Design review of an antibody Fv against a Comamonas DUF465 domain-containing protein

Target sequence: MFPEYRDQIADLRANDRNFSRLYDKHCALDQQVEQLVARKSNDLQLEIERLKKQKLAVKEQIYAMLVNAAPTMALKQYKNYMDQEWRETAAPMAYRTA

Starting Fv, with heavy (HC) and light (LC) chains each numbered sequentially: VH: QVQLQQSGAELVRPGTSVKMSCKAAGYTFTLYFMGWIKQRPGHGLEWIGDIDPDDGNANYNEKFKVKATLTADTSSVTAYMQLSSLTSEDSAIYYCTRDQTNGFHYWGQGTLVTVSA VL: DIVMTQSPSSLAMSVGQKVTLSCKSSQSLGNKYLRNSPRAWYQQKPGQSPKMLVYFASTRASGVPDRFIGSGSGTDFTLTISSVQAEDLADYFCQQGRKDPLTFGAGTKLELK

Predicted structure:
């Protein structure tokens, strides 16, 4: 997950309570998805999809924190699209919601 | 819209327990942690702990680890806090709040607990 | 535990005056990988729940008037009210979100003359 941020992830896991618990939540969701998929049961499809959606939402929150740690044009732009509230008039990230 | 509706005021005797509720609406309950805050008259705000409603894992301020028990019920979309072995020092307003990486944007209205003989 | 020290404990002001509330943490809340400091300011009026005014040290919450300005770095943080209004009569609390246990300042009571 996000190999270009390896050093940042290691530091934030150790030193930031919010990042640490989000990272652990993502790992727990990932394990749950793997366990259900391995059971190969059609009865589990809706639960697997629910967990994958939550895992993605948590991964997006982790990514938003990492973008704050090392902002670039592309990363700020990505965050702004996902938030919809971060449209700004300043150069190169000037996105606004109404 | 995000709403947190807490249970009503409690008048209870020392040595008993009380369980209060926080019903959530307007967001995906299992995606966010639920925090709990104590406020005594003339005192500041104290963080009690939080719970992940998805798996029931709770994280406590060491000061409250014996006093408070946090639970959540995803079917009723409700978080709970139980306070045990009540003393006058437990008389306070207790808030639930949706716990986020950027702070406590959403608060319940508070549950007043009064411990009186 | 990270201790959050607020000053002053209370303050009386006239409408239109500039107010600066101070909050100091017992250790730096900075991180070389996080630009946004996990500091918040809350307003609490009598009989109400706290209301977030500022998060990430300087970002105003939705619906908060422009007169509320958060700033600071390291251990020293401020909330400035650029022109105090009658409805700003409240208690104000700072809070750190970096490490457990999460901690709040003791509060500043703002009174209007």
């Amino acid at each position: 997950m996000f190999p270009e941020y390896r050093d940042q992830i290691a530091d934030l896991r150790a030193n930031d309570r919010n990042f640490s618990r989000l990272y652990d939540k993502h790992c727990a969701l990932d394990q749950q998805v793997e366990q259900l998929v391995a059971r190969k049961s059609n009865d589990l499809q809706l639960e697997i999809e629910r967990l994958k959606k939550q895992k993605l939402a948590v991964k997006e929150q982790i990514y938003a924190m990492l973008v704050n740690a090392a902002p670039t044009m592309a990363l700020k732009q990505y965050k702004n699209y996902m938030d919809q509230e971060w449209r700004e008039t300043a150069a190169p990230m000037a996105y606004r919601t109404a | 819209q995000v709403q947190l509706q807490q249970s009503g005021a409690e008048l209870v005797r020392p040595g008993t327990s009380v369980k209060m509720s926080c019903k959530a609406a307007g967001y995906t309950f299992t995606l966010y942690f639920m925090g709990w805050i104590k406020q005594r008259p003339g005192h500041g705000l104290e963080w009690i702990g939080d719970i992940d409603p998805d798996d029931g894992n709770a994280n406590y301020n060491e000061k409250f680890k014996v006093k408070a028990t946090l639970t959540a019920d995803t079917s009723s979309v409700t978080a709970y806090m139980q306070l045990s072995s009540l003393t006058s020092e437990d008389s306070a307003i207790y808030y639930c709040t949706r716990d986020q990486t950027n702070g406590f944007h959403y608060w319940g209205q508070g549950t007043l607990v009064t411990v009186s003989a | 535990d990270i201790v959050m020290t607020q000053s002053p404990s209370s303050l009386a002001m006239s409408v239109g005056q500039k107010v600066t509330l101070s909050c100091k943490s017992s250790q730096s809340l900075g991180n070389k990988y996080l630009r946004n400091s996990p500091r918040a300011w809350y307003q609490q009026k009598p009989g109400q729940s706290p209301k977030m005014l500022v998060y990430f040290a300087s970002t105003r919450a939705s619906g908060v008037p422009d007169r509320f300005i958060g700033s600071g770095s390291g251990t020293d943080f401020t909330l400035t009210i650029s022109s105090v209004q009658a409805e700003d009569l409240a208690d104000y609390f700072c809070q750190q979100g970096r490490k457990d246990p999460l901690t709040f300042g003791a509060g500043t009571k703002l009174e209007l003359k």

All structures and binding outcomes here are computational predictions, and none has been measured experimentally.

Adding HC Q100Y and LC R98W to the starting design, the initial parent, should make binding weaker. LC R98, in CDR-L3, forms a salt bridge with target D16 and a backbone hydrogen bond with target R17, and tryptophan keeps neither. HC Y100 finds no steady partner, where glutamine had grazed target N18 and R21. The pose shifts, plausibly because the hold on the target's D16–N18 loop loosens. The parent stays.

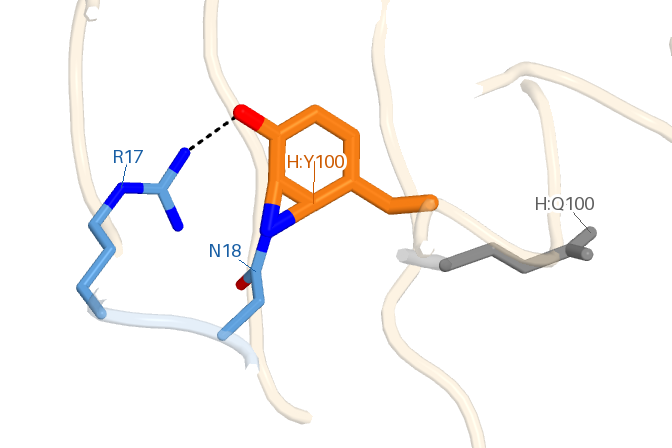
HC Q100Y near target R17 and N18, with the old side chain in gray, the new one in orange and target residues in blue. The close-ups each come from a single predicted structure, whose polar contacts are dashed; the text counts only contacts that most of the models share.

With HC D54W and LC L34Q, predicted binding improves. HC position 54, in CDR-H2, gives up a salt bridge with target R50 and lays an indole against target K25, A28, L29 and Q32. LC Q34 still meets target L12 but lacks the leucine's contacts with D16 and M65. Covering a partly nonpolar helix face is the likelier source of the gain, though neither substitution is tested alone. This candidate becomes the parent.

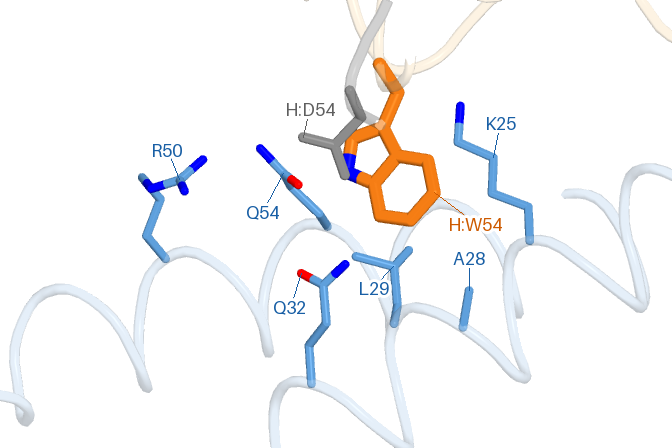
HC D54W with target K25, A28, L29, Q32, R50 and Q54.

HC T30Y, HC D52T and LC R98P together send predicted binding far below the parent's. HC Y30 still hydrogen bonds to target K25 and reaches target Q54, but HC T52 loses the aspartate's salt bridge to K25. LC P98 keeps the backbone bond to target R17 without the charge pairing to D16. HC W54 also comes away from target A28 and L29. Lost charge pairs and lost packing probably both contribute, and the candidate is dropped.

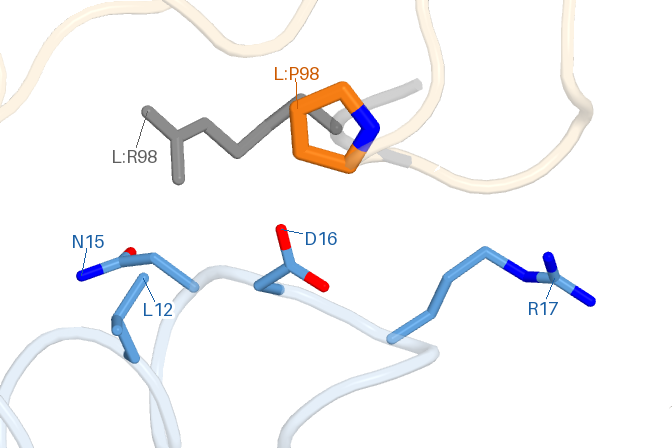
LC R98P with target L12, N15, D16 and R17.

Against the same parent, LC Y55M, R98D and K99E are predicted to bind worse. The framework methionine loses the tyrosine's contact with target P71, and LC E99 has no steady partner. LC D98 leaves target D16 and R17 for a hydrogen bond with N68 in a shifted pose, where HC D50 no longer pairs with target R17 and R21. Repulsion between the added acids and target D16 is a plausible cause. None is kept.

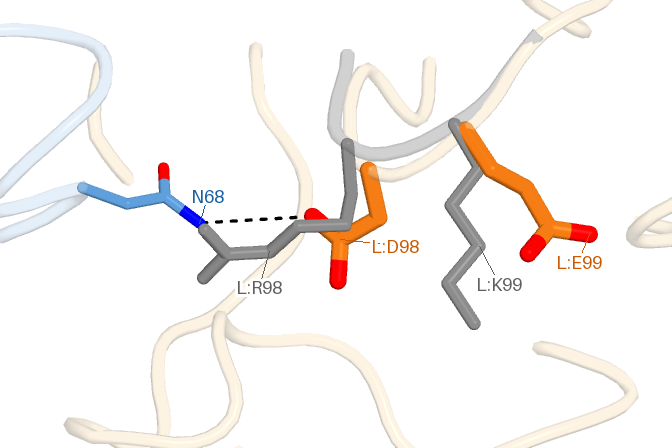
LC R98D and K99E with target N68, the old binder overlaid on the new pose.

The likely effect of HC T101S, LC R98K and LC L102V is that binding gets stronger. LC K98 keeps the backbone bond to target R17 and lies against N15 instead of pairing with D16, so that salt bridge appears dispensable. LC V102 still touches target R17. HC S101, in CDR-H3, gives up the threonine's contacts with target N18 and L22, which the ring of HC F33 now meets. Smaller side chains may let the loops seat better, though the credit cannot be divided. All three carry forward.

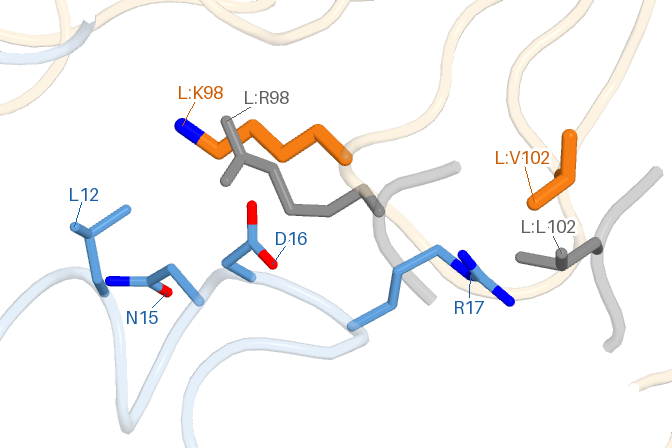
LC R98K and L102V with target L12, N15, D16 and R17.

Introduced into this parent, HC F33D and N59Y are a predicted setback. HC F33, in CDR-H1, rests against target N18, R21 and L22, whereas aspartate offers only a salt bridge to R21. HC Y59 also leans on that arginine, but HC N102 loses its hydrogen bonds to target D16 and N18. The added contacts with R21 seem a poor trade for the ring, and the parent stands.

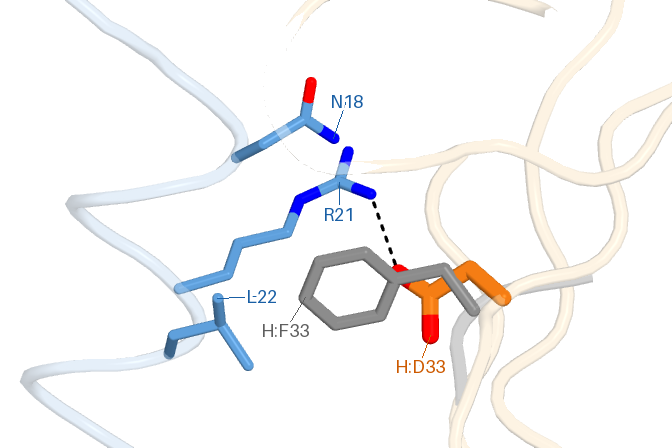
HC F33D with target N18, R21 and L22.

Adding HC F33M and LC F56L should make binding much weaker. HC M33 reaches only target R21. LC L56, in CDR-L2, holds target N68 but loses the phenylalanine's contacts with A64 and M65. HC D99 also lets go of target R17 and N18. Both new residues are hydrophobic, which suggests that shape matters at one or both sites. Neither is kept.

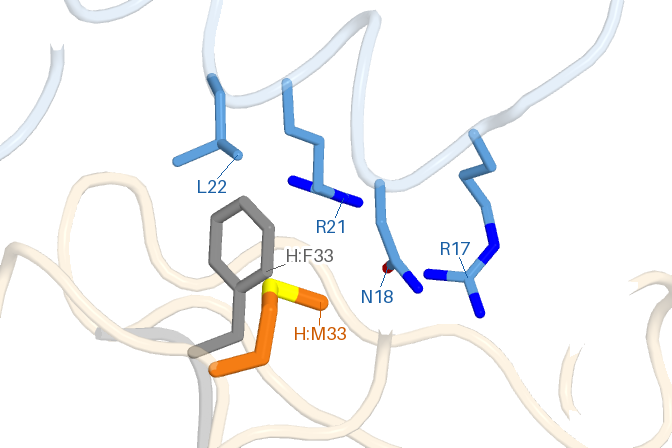
HC F33M with target R17, N18, R21 and L22.

With HC N102F and LC K98Y, predicted binding suffers. The amide of HC N102 hydrogen bonds to target D16 and N18; phenylalanine cannot, and touches target A64 instead. LC Y98 keeps the backbone bond to target R17 but loses N15. This polar loop seems poorly served by these rings, and the parent is unchanged.

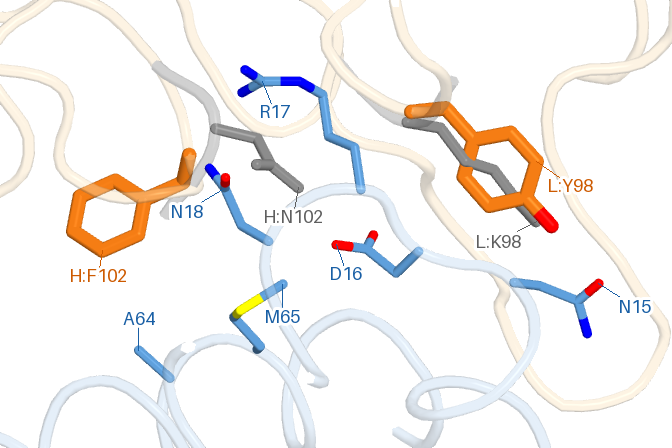
LC K98Y and HC N102F with target N15, D16, R17, N18, A64 and M65.

LC N31R and Q34F, both in CDR-L1, leave predicted binding about level with the parent. LC R31 exchanges a hydrogen bond to target D11 for a salt bridge to D16 and contact with L12. LC F34 spreads over target Q8, D11, L12 and A69, where glutamine made only glancing contact. Meanwhile HC Y32 loses target Q61 and HC F33 loses N18, so gains on one chain may be offset on the other. The parent is retained.

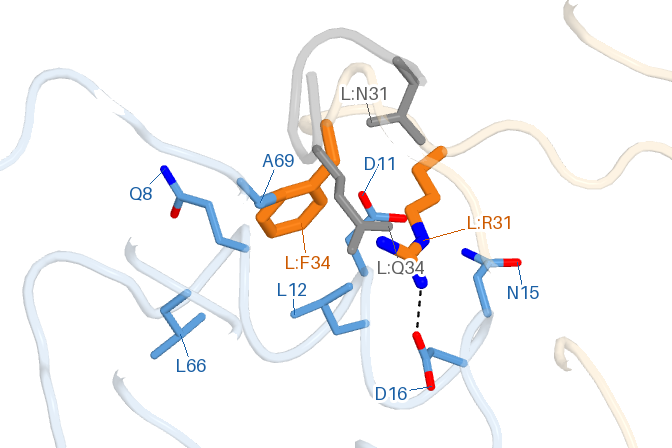
LC Q34F and N31R with target Q8, D11, L12, N15, D16, L66 and A69.

Relative to the parent, HC D52E and N102D are predicted to bind far worse. HC E52 preserves the salt bridge to target K25, but HC D102 abandons target D16 and N18, and HC F33 slips off N18 and L22. A carboxylate lacks the amide's hydrogen bond donor and may be repelled by D16, although the longer acid at position 52 could share the blame. Both are discarded.

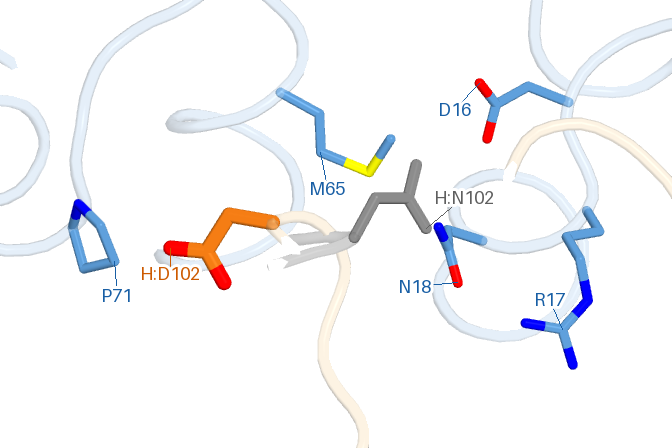
HC N102D with target D16, R17, N18, M65 and P71.

The likely effect of HC D50Q, LC Y33R and LC F56N is that binding gets much weaker. HC Q50 replaces salt bridges to target R17 and R21 with neutral hydrogen bonds to N18 and R21. LC R33 loses the tyrosine's seat on target D7, Q8 and D11, despite the acids there, and LC N56 makes no steady contact. With several separate patches weakened, no single cause can be assigned. The parent stays.

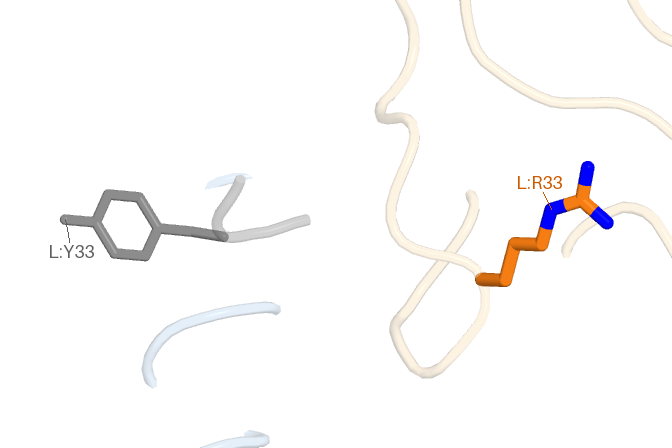
LC Y33R, with the old binder overlaid on the new pose and no target residue close enough to draw.

Introduced together, HC T30Q and F33N are a large predicted setback. HC Q30 keeps the backbone hydrogen bond to target K25. HC N33 hydrogen bonds to target N18 and R21 but leaves L22, and neighboring HC L31 loses target A57 and Q61. As with the other replacements at HC 33, the missing ring is the likelier problem. The candidate is set aside.

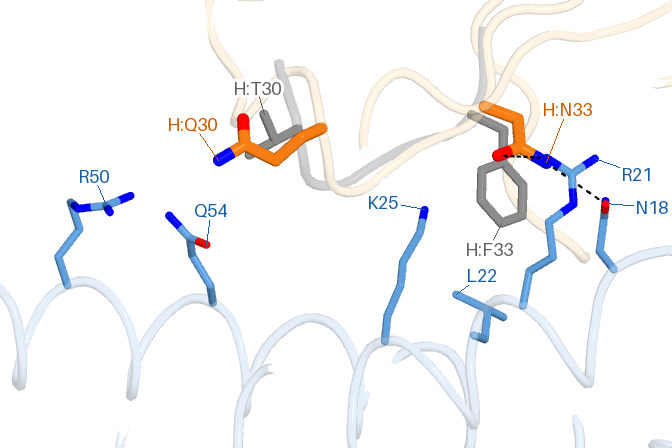
HC F33N and T30Q with target N18, R21, L22, K25, R50 and Q54.

Adding LC R35K and P38S should make little difference to binding. LC R35 only brushes target A69, and lysine has no steady contact. LC S38 gains a hydrogen bond to target D16, while LC N36 loses its backbone bond to target N68. These CDR-L1 positions look peripheral, and the parent is kept.

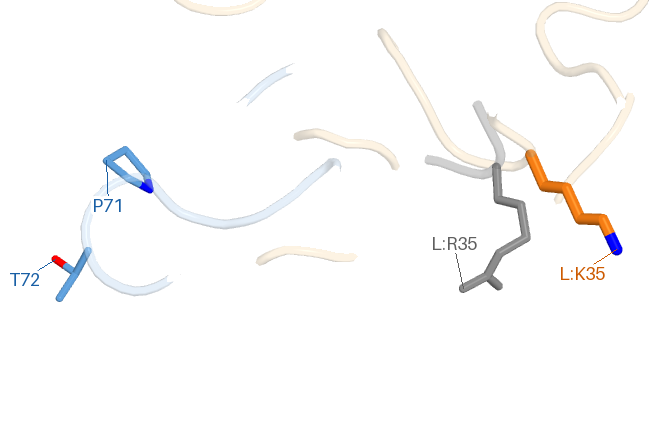
LC R35K with target P71 and T72.

With HC F33D, LC Y33W and LC K98A, predicted binding suffers badly. LC W33 covers target D7, Q8 and D11 as tyrosine did. HC D33 again trades the ring's contacts for a salt bridge to target R21, and LC A98 keeps the backbone bond to R17 but cannot reach N15. Hydrogen bonds to target D11, D16 and N18 vanish elsewhere. The two shortened side chains are the likelier culprits, and nothing carries forward.

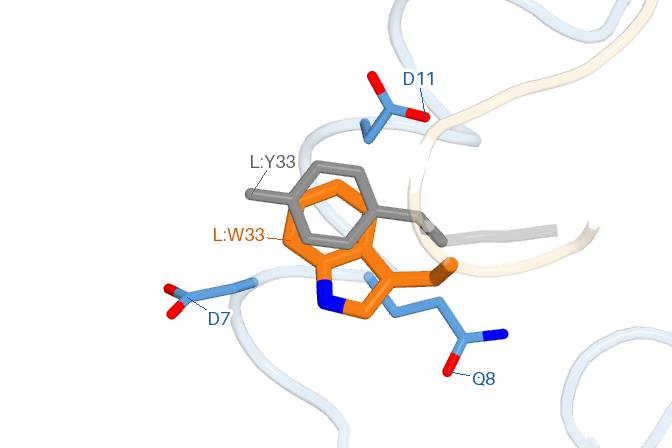
LC Y33W with target D7, Q8 and D11.

HC F33L, LC P38A and LC G97S put predicted binding far below the parent's. The LC positions lose only marginal contacts, though changing proline and glycine can alter loop shape. HC L33 merely grazes target R21, HC D99 loses target R17 and N18, and HC N102 loses its bond to D16. Leucine appears unable to stand in for the flat ring, and the parent stands.

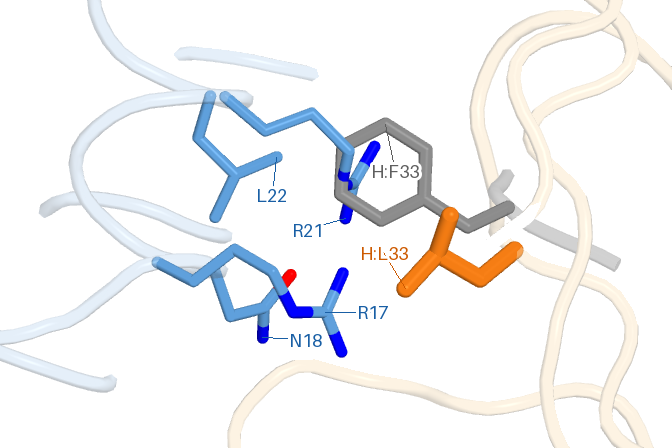
HC F33L with target R17, N18, R21 and L22.

Compared with the parent, HC L31V and LC T59N are predicted to bind better. HC V31 keeps the leucine's contacts with target Q54, A57 and Q61 and adds a backbone hydrogen bond to K25. Nearby, HC T30 regains a hydrogen bond to target Q54. LC N59 only skims target N68 to A70. The shorter valine may let CDR-H1 sit closer to the helices, though its effect is not isolated. This candidate becomes the parent.

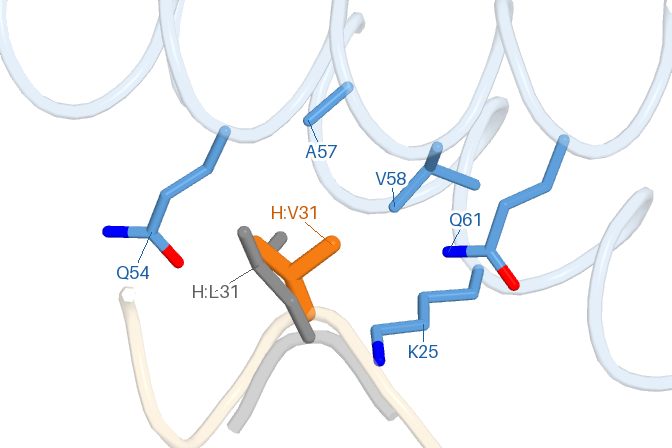
HC L31V with target K25, Q54, A57, V58 and Q61.

The likely effect of HC T30E and LC F56I is that binding gets neither stronger nor weaker. HC E30 keeps the backbone bond to target K25 but loses Q54, and LC I56 keeps target N68 but loses M65. HC N102 also releases target D16 and N18, while LC Q34 and R35 pick up A69. The contacts do not clearly explain why these losses cost so little. The parent is retained.

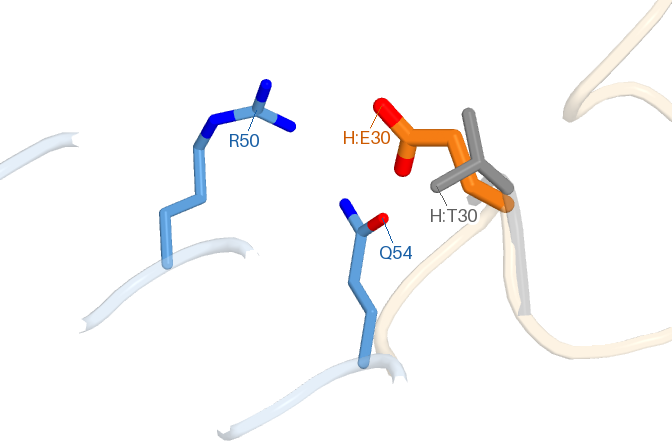
HC T30E with target R50 and Q54.

That parent is the best design overall, carrying HC L31V, D54W and T101S and LC L34Q, T59N, R98K and L102V. It has a confidently modeled interface and is predicted to bind far better than the start.

Final sequence: VH: QVQLQQSGAELVRPGTSVKMSCKAAGYTFTVYFMGWIKQRPGHGLEWIGDIDPWDGNANYNEKFKVKATLTADTSSVTAYMQLSSLTSEDSAIYYCTRDQSNGFHYWGQGTLVTVSA VL: DIVMTQSPSSLAMSVGQKVTLSCKSSQSLGNKYQRNSPRAWYQQKPGQSPKMLVYFASNRASGVPDRFIGSGSGTDFTLTISSVQAEDLADYFCQQGKKDPVTFGAGTKLELK

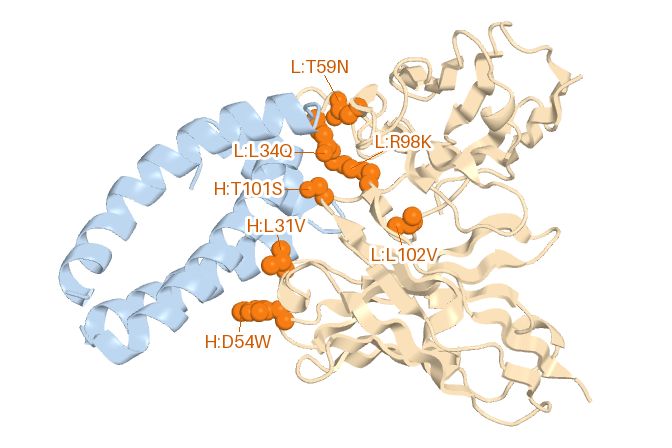
The final complex, with the target in pale blue, the binder in pale orange and the side chains that differ from the start as orange spheres.

The predictions favor a binder centered on the target's D16–N18 loop and the helix that follows it. Acids at HC D50, HC D99 and LC D100 pair with target R17, with D50 also serving R21, and HC D52 pairs with target K25. Phenylalanine at HC 33 covers target N18, R21 and L22, and every candidate replacing it fares worse, though always alongside other substitutions. A neutral amide at HC 102 suits target D16 and N18. Lysine at LC 98 lies along target N15 while its backbone bonds to R17.

Around that center, the models favor tryptophan at HC 54 against target A28 and L29, compact side chains at HC 31, HC 101 and LC 102, and an aromatic at LC 33 against target D7, Q8 and D11. HC 30 and LC 56 tolerate some change, as does much of CDR-L1. The predictions argue against acids near target D16, rings at LC 98 or HC 102, altering HC D50 or D52, and trading the HC F33 ring for an aliphatic chain or extra polar bonds.